Tuning a nanobody against an OmpR-family response regulator

The target, from a Lentzea flaviverrucosa two-component response regulator of the OmpR family, reads: MDEDSLEVWRNGEPIRLSATEFKLLRFMMINEERVISKAQILSYVWNVDFASDSRNVEIYVHYLRRKLNLPDEQLIRTIRGVGYQLRSQ

The starting nanobody reads: QVQLQESGGGLVQAGGSLRLSCAASGRTRLLFQYGWFRQAPGKEREFVAAILTVAGIANYADSVKGRFTISRDNAKNTVYLQMNSLKPEDTAVYYCAALQLLEGPRARWYWGQGTQVTVSS

A model of the two together, with the target as the first chain:
């Protein structure tokens, strides 16, 4: 039975992600293994230019890391001065 | 859009092992997580294990930790459940599930039809 859900499973518990968190995650998966900049994330996820406050990107990356119960860099890697990368390995 | 087909179930004596497989077909892009769930007669469906397709990060229900191992082969869109040291209380229908990330910040869980695992004492 198929069903729409905003939930992922972590350590036996369903964890709800927000729509924004899913949008960010999906964008990273489309670009798997590529480094994507904060500006690219702002444009895609929030439809704003880089002149806007980019700290939302850092906040939502933190939310995803926390909710997916991941060690810091294991799934989402920070490339200092450049952006973020979703790693498959 | 995504069809899941489980295999590998059967009858096994306590202490034995089984390996379940689940193949995903159809529009399988952006599958983020696979899961195994089980349902024994008269009980609610319960979580067994899940694995992220990216990085292969797994998590387990306490009742199966150390005995079951989930793994995946992304090239084949297939998830596995290696079940060791089986106990009669592991008897259930085992369901494969997969989470797909969709446009319009939506996500969808797809479910297989289930495979019976019976552990005799």
């Amino acid at each position: 039975m198929d069903e729409d859900s905003l939930e992922v499973w972590r350590n036996g518990e369903p964890i709800r992600l927000s729509a924004t968190e899913f949008k960010l995650l999906r964008f990273m998966m489309i670009n798997e293994e590529r480094v994507i900049s904060k500006a690219q994330i702002l444009s895609y996820v929030w439809n704003v230019d880089f002149a806007s406050d980019s700290r939302n990107v850092e906040i939502y990356v933190h939310y995803l890391r926390r909710k997916l119960n991941l060690p810091d860099e294991q799934l989402i890697r920070t490339i200092r001065g450049v952006g973020y990368q979703l790693r498959s390995q | 859009q995504v069809q899941l087909q489980e295999s590998g179930g059967g009858l096994v004596q306590a202490g034995g092992s089984l390996r379940l497989s689940c193949a995903a077909s159809g529009r399988t892009r952006l599958l983020f997580q696979y899961g195994w769930f089980r349902q024994a007669p008269g009980k609610e469906r319960e979580f067994v294990a899940a694995i992220l397709t990216v990085a292969g990060i797994a998590n387990y229900a306490d009742s199966v930790k150390g005995r079951f191992t989930i793994s995946r082969d992304n090239a084949k869109n297939t998830v596995y459940l290696q079940m060791n040291s089986l106990k009669p209380e592991d008897t259930a229908v085992y369901y494969c599930a997969a989470l797909q990330l969709l446009e319009g910040p939506r996500a969808r869980w797809y479910w297989g039809q289930g495979t019976q695992v019976t552990v005799s004492s």

The site spans the target's first dozen residues, a helix bearing F22, R26 and M29, and a patch around L68, L75 and L86. Numbering runs sequentially along each chain, with no antibody scheme, and every mutation is in the nanobody. All structures and binding changes here are computed, and none has been checked by experiment. Each variant is made from the baseline, the best design up to that point.

1. L52 in CDR2 only grazes target L75. Is L52->K predicted to give the target a stronger partner than the baseline? No, a much weaker one, and it is dropped. Lysine brushes target L68, L70 and L75, while nanobody F47 loses contact with target W9. A charge among these leucines probably sheds water without finding a partner.

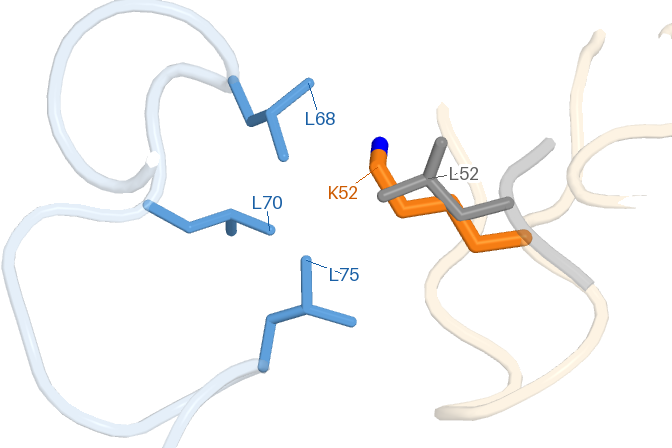
L52->K beside target L68, L70 and L75, with the old side chain gray, the new one orange and target residues blue. The close-ups each come from a single predicted structure, whose polar contacts are dashed; the description keeps to bonds found in a majority of the models.

2. V54 in CDR2 rests on target L75, L86 and S88, and L99 in CDR3 on target V8. Is the variant with V54->D and L99->K a stronger or weaker binder in the model? Far weaker, so the baseline stays. No reliable pose emerges. Both mutations put charge at greasy contacts, and either could be responsible.

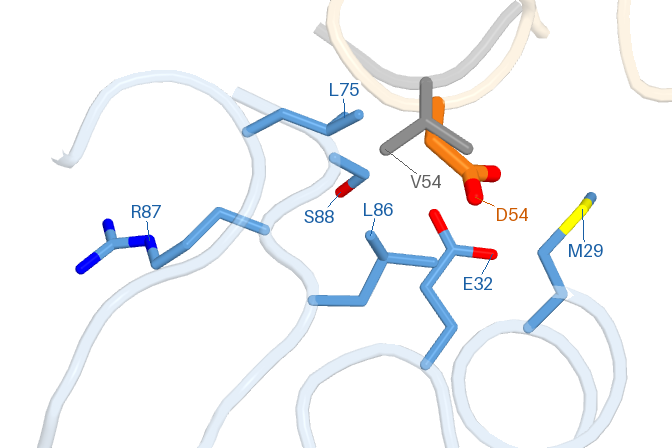
V54->D laid onto the earlier design's pose, near target L75, L86 and S88.

3. L31 in CDR1 skims target M29, and R106 in CDR3 skims target D4 and L6. What is the predicted effect of L31->Y with R106->T? Negative, and neither is kept. Both new residues remain peripheral, but nanobody N59 and W109 lose hydrogen bonds to the backbone of target W9 and E3. Removing positive charge near D4 may also hurt, though the mutations cannot be separated.

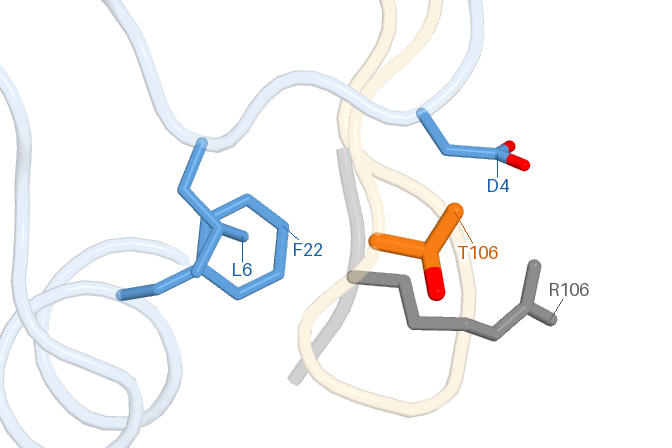
R106->T with target D4, L6 and F22.

4. A107 in CDR3 touches target F22 and forms a backbone hydrogen bond with target S5. Would A107->G be expected to disrupt binding? No, it enhances predicted binding and becomes the baseline. Glycine gives up the F22 contact but keeps the S5 bond, and nanobody L101 gains a backbone hydrogen bond to target R26. Without the methyl group, the loop can probably settle more comfortably.

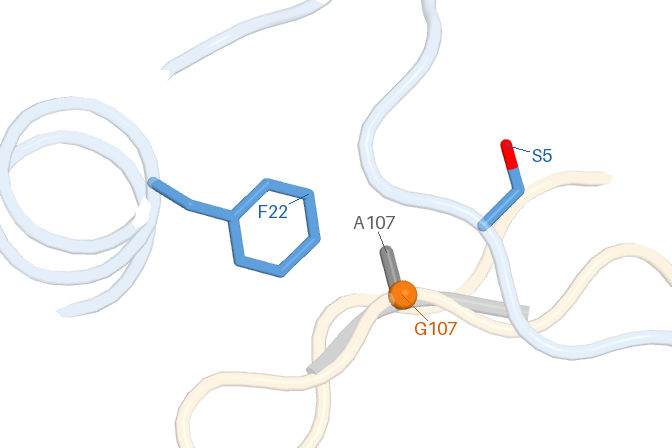
A107->G with target S5 and F22.

5. In this baseline, N59 in CDR2 hydrogen-bonds to the backbone of target W9, N11 and G12, and R106 forms a salt bridge with target D4. Is the variant with N59->L and R106->Y predicted to be worse at binding? Yes, far worse, and it is discarded. The model finds no dependable pose. Leucine's side chain cannot hydrogen-bond and tyrosine lacks arginine's charge, so either loss might explain it.

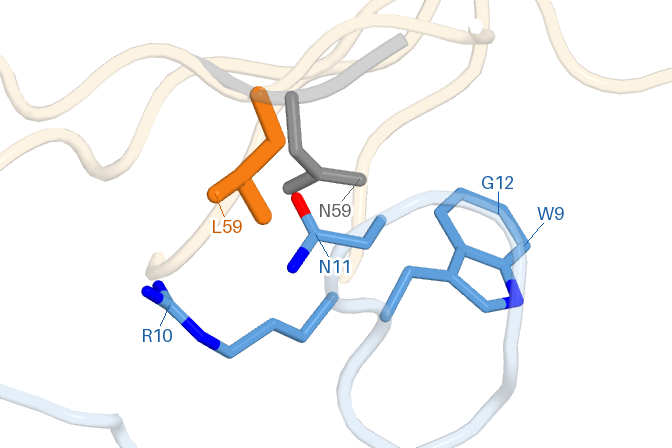
N59->L with target W9, R10, N11 and G12.

6. V54 still lies against target L75, L86 and S88, while P105 in CDR3 meets target A19, F22 and K23. Do V54->I and P105->G give the target a stronger predicted partner? Yes, and both enter the baseline. Isoleucine keeps L75 and L86 and reaches target M29. Glycine only brushes the helix, while nanobody L99 gains contact with F22. Fuller hydrophobic packing or a freer CDR3 could account for the gain.

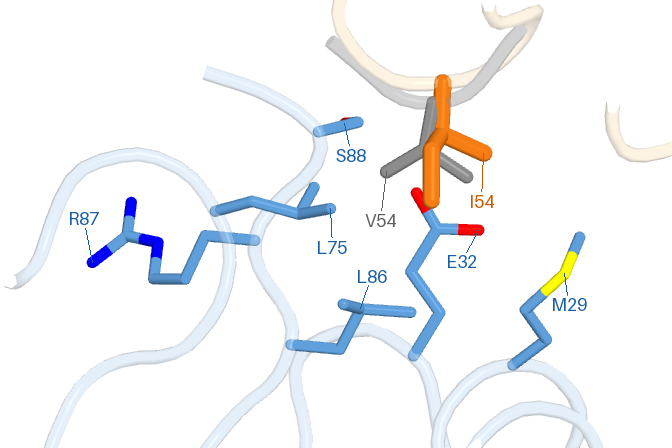
V54->I with target M29, L75, L86 and S88.

7. F32 in CDR1 sits among target V8, L25, M29 and L68, and A55 now just grazes target L75. Is the variant with F32->L and A55->G modelled as stronger or weaker? Stronger, and both are carried forward. Leucine retains only L25, and glycine makes little contact. However, nanobody L52 now meets target L68, and I54 shifts from target L75 to L70. Trimming may let CDR2 seat better, though neither mutation can claim the credit alone.

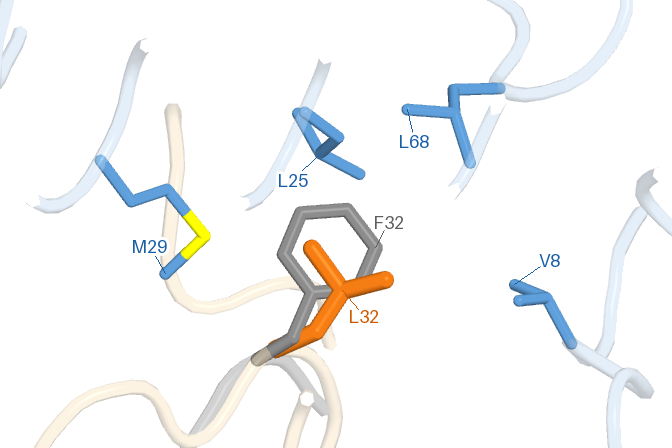
F32->L with target V8, L25, M29 and L68.

8. I54 contacts target L70 and L86, and E103 in CDR3 leans on target R26. What is the computed effect of I54->Y with E103->D? Neutral, so the baseline stands. Tyrosine spreads over target M29, L86, R87 and S88 and hydrogen-bonds to target E32, while aspartate forms a salt bridge with R26. These gains may be offset by losing the L70 contact and the bond from nanobody N59 to target N11.

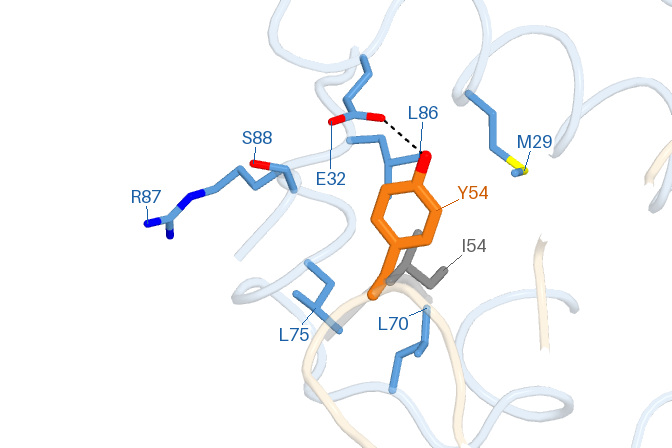
I54->Y with target M29, E32, L70, L86, R87 and S88.

9. G107 holds target S5 through a backbone hydrogen bond. Would G107->I disrupt binding in the model? Yes, severely, and glycine stays. Isoleucine touches target L6 and F22, but the S5 bond disappears, and nanobody L52 and I54 lose target L68 and L70. With glycine ahead of both alanine and isoleucine, this position seems to need a close backbone approach that side chains hinder.

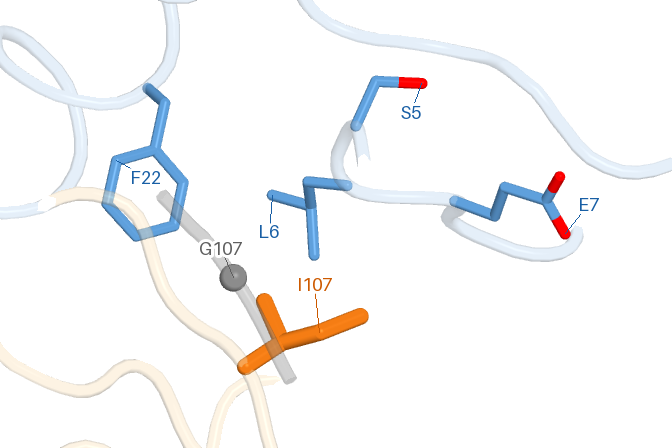
G107->I with target S5, L6, E7 and F22.

10. L30 in CDR1 lies across target R26, M29 and I30, while G55 skims target L75 and S88. Is the variant with L30->Y and G55->I a worse predicted binder? Yes, and it is set aside. Tyrosine keeps the same partners, and I55 meets target Q74 and L75. Nanobody L52 loses target L68, and I54 and I57 lose target L70. This suggests that bulk at 55 displaces CDR2, although tyrosine may contribute.

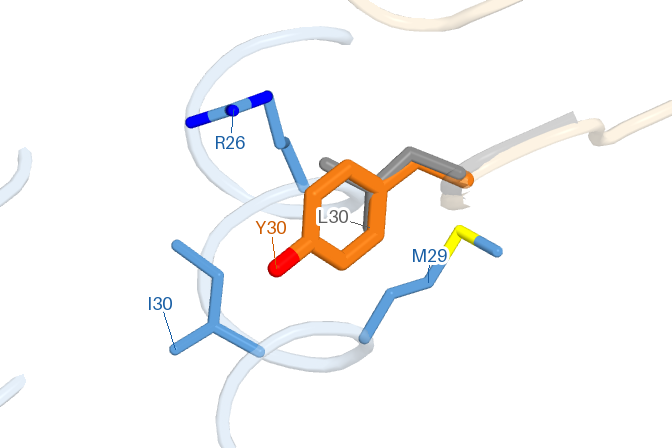
L30->Y with target R26, M29 and I30.

11. L101 in CDR3 nestles against target F22, L25 and R26, bonding to R26 through its backbone, and L102 grazes R26. Are L101->P and L102->P expected to make a stronger partner? No, a far weaker one, and both leucines remain. P101 keeps only F22, and P102 meets target L6 and F22. Further along CDR3, G107 and W109 lose their backbone bonds to target S5 and E3, and R108 loses its salt bridge to target D4. Adjacent prolines probably bend the loop out of register.

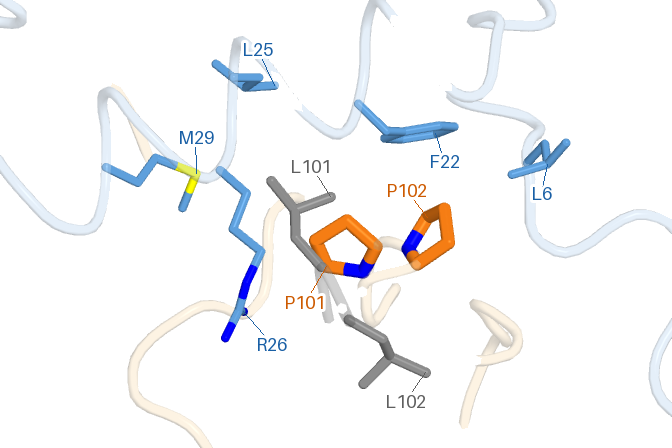
L101->P and L102->P with target L6, F22, L25, R26 and M29.

12. Q33 in CDR1 touches target W9 and bonds to its backbone, while N59 bonds to the backbone of target W9, N11 and G12. Is the variant with Q33->N and N59->D predicted to be stronger or weaker? Neither, it is about on par, and the baseline is retained. N33 preserves the W9 bond. D59 keeps the N11 bond and trades the others for a salt bridge with target R10, plausibly an even exchange.

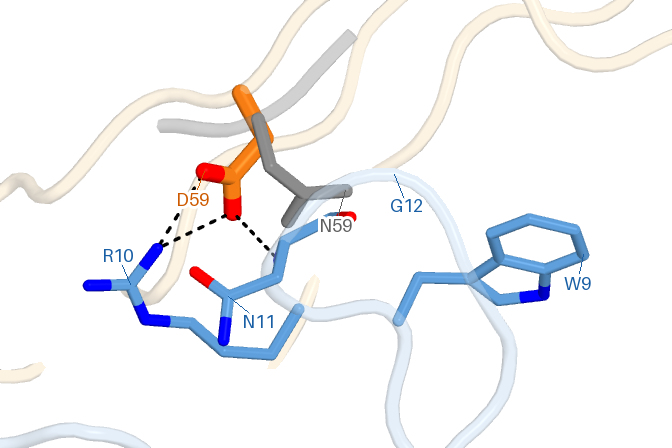
N59->D with target W9, R10, N11 and G12.

13. L30 covers target R26, M29 and I30. What is the modelled effect of L30->Q? Neutral, and leucine is left in place. Glutamine keeps only the I30 contact, so the packing against R26 and M29 apparently adds little at this position.

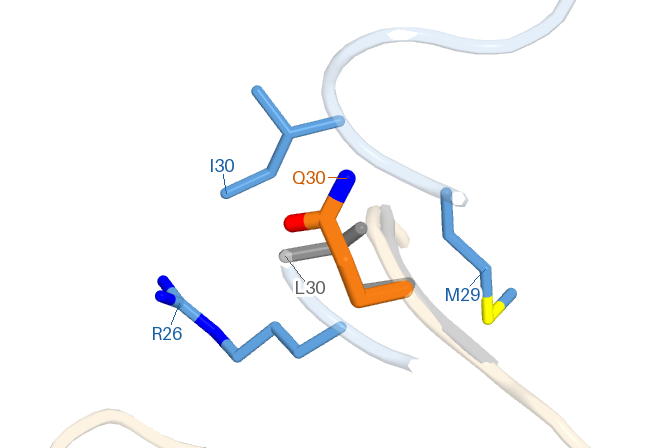
L30->Q with target R26, M29 and I30.

14. G55 makes only glancing contact with target L75 and S88. Would G55->R be expected to disrupt binding? Yes, predicted binding suffers, so glycine is kept. Arginine rests on S88 and nanobody I54 regains L75, but L52 and I54 lose target L68 and L70. The same losses accompanied isoleucine at 55, suggesting that a large side chain here pulls CDR2 off those leucines.

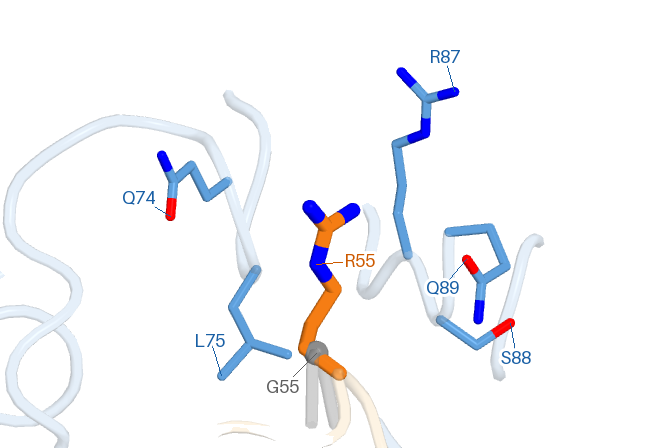
G55->R with target Q74, L75, R87, S88 and Q89.

15. A50 in CDR2 lightly touches target W9, as L102 does target R26. Is the variant with A50->E and L102->Y computed to be worse at binding? Yes, and neither is adopted. Glutamate contacts W9 and forms a salt bridge with target R10, while tyrosine stays marginal. Nanobody L52 and I57 lose target L68 and L70, and N59 loses its W9 bond. The new bridge may come at the cost of CDR2's seating, though the tyrosine's share is unknown.

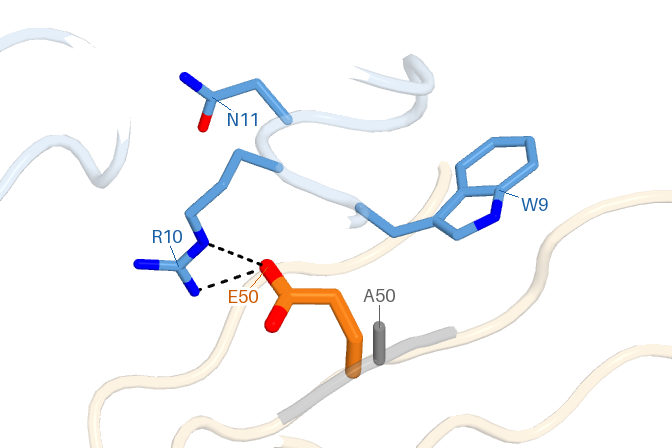
A50->E with target W9, R10 and N11.

16. L52 rests against target L68, and G105 brushes target L6, A19, F22 and K23. Do L52->N and G105->P give the target a stronger predicted partner? No, a weaker one, leaving the baseline unchanged. Asparagine hydrogen-bonds to the backbone of L68, proline contacts A19 and F22, and nanobody N59 loses its bond to target N11. Lost hydrophobic packing at 52, a stiffer CDR3, or both could be the cause.

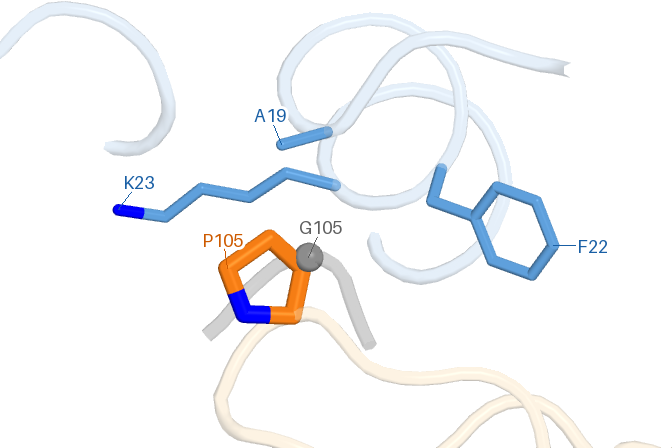
G105->P with target A19, F22 and K23.

The best design comes from variant 7. It carries F32->L, V54->I, A55->G, P105->G and A107->G, and is predicted to bind far better than the start, with a confidently modelled interface: QVQLQESGGGLVQAGGSLRLSCAASGRTRLLLQYGWFRQAPGKEREFVAAILTIGGIANYADSVKGRFTISRDNAKNTVYLQMNSLKPEDTAVYYCAALQLLEGGRGRWYWGQGTQVTVSS

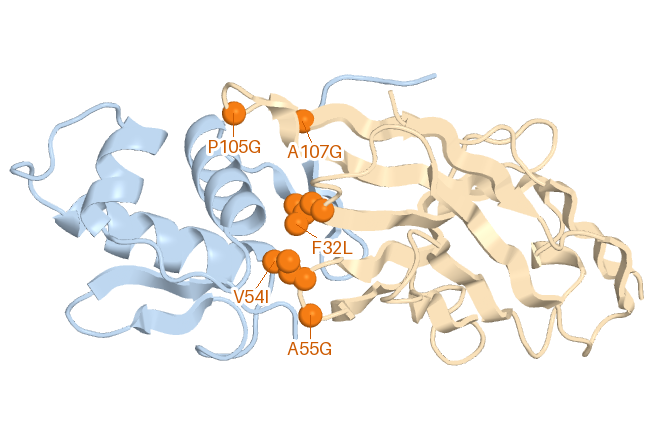
The whole final complex, with the target pale blue, the nanobody pale orange and side chains that differ from the start as orange spheres.

The predictions favor a binder whose CDR3 runs close along the target's N-terminus. Nanobody G107, W109 and W111 bond to the target backbone there, R106 and R108 pair with target D4, and L99 and L101 cover target F22. Q33, F37, F47 and W109 surround target W9, and a hydrogen-bonding side chain at nanobody position 59 holds the turn beside it. Hydrophobic side chains at 52, 54 and 57 suit the target's L68, L70 and L86 patch.

Glycine is favored at nanobody positions 107 and 55, while L32 and G105 have support only in combination with other mutations. Position 30 tolerates glutamine. The predictions argue against bulk at 55 or 107, lysine at 52 and paired prolines at 101 and 102. They also show no net gain from the variants that add a salt bridge while giving up existing packing and hydrogen bonds.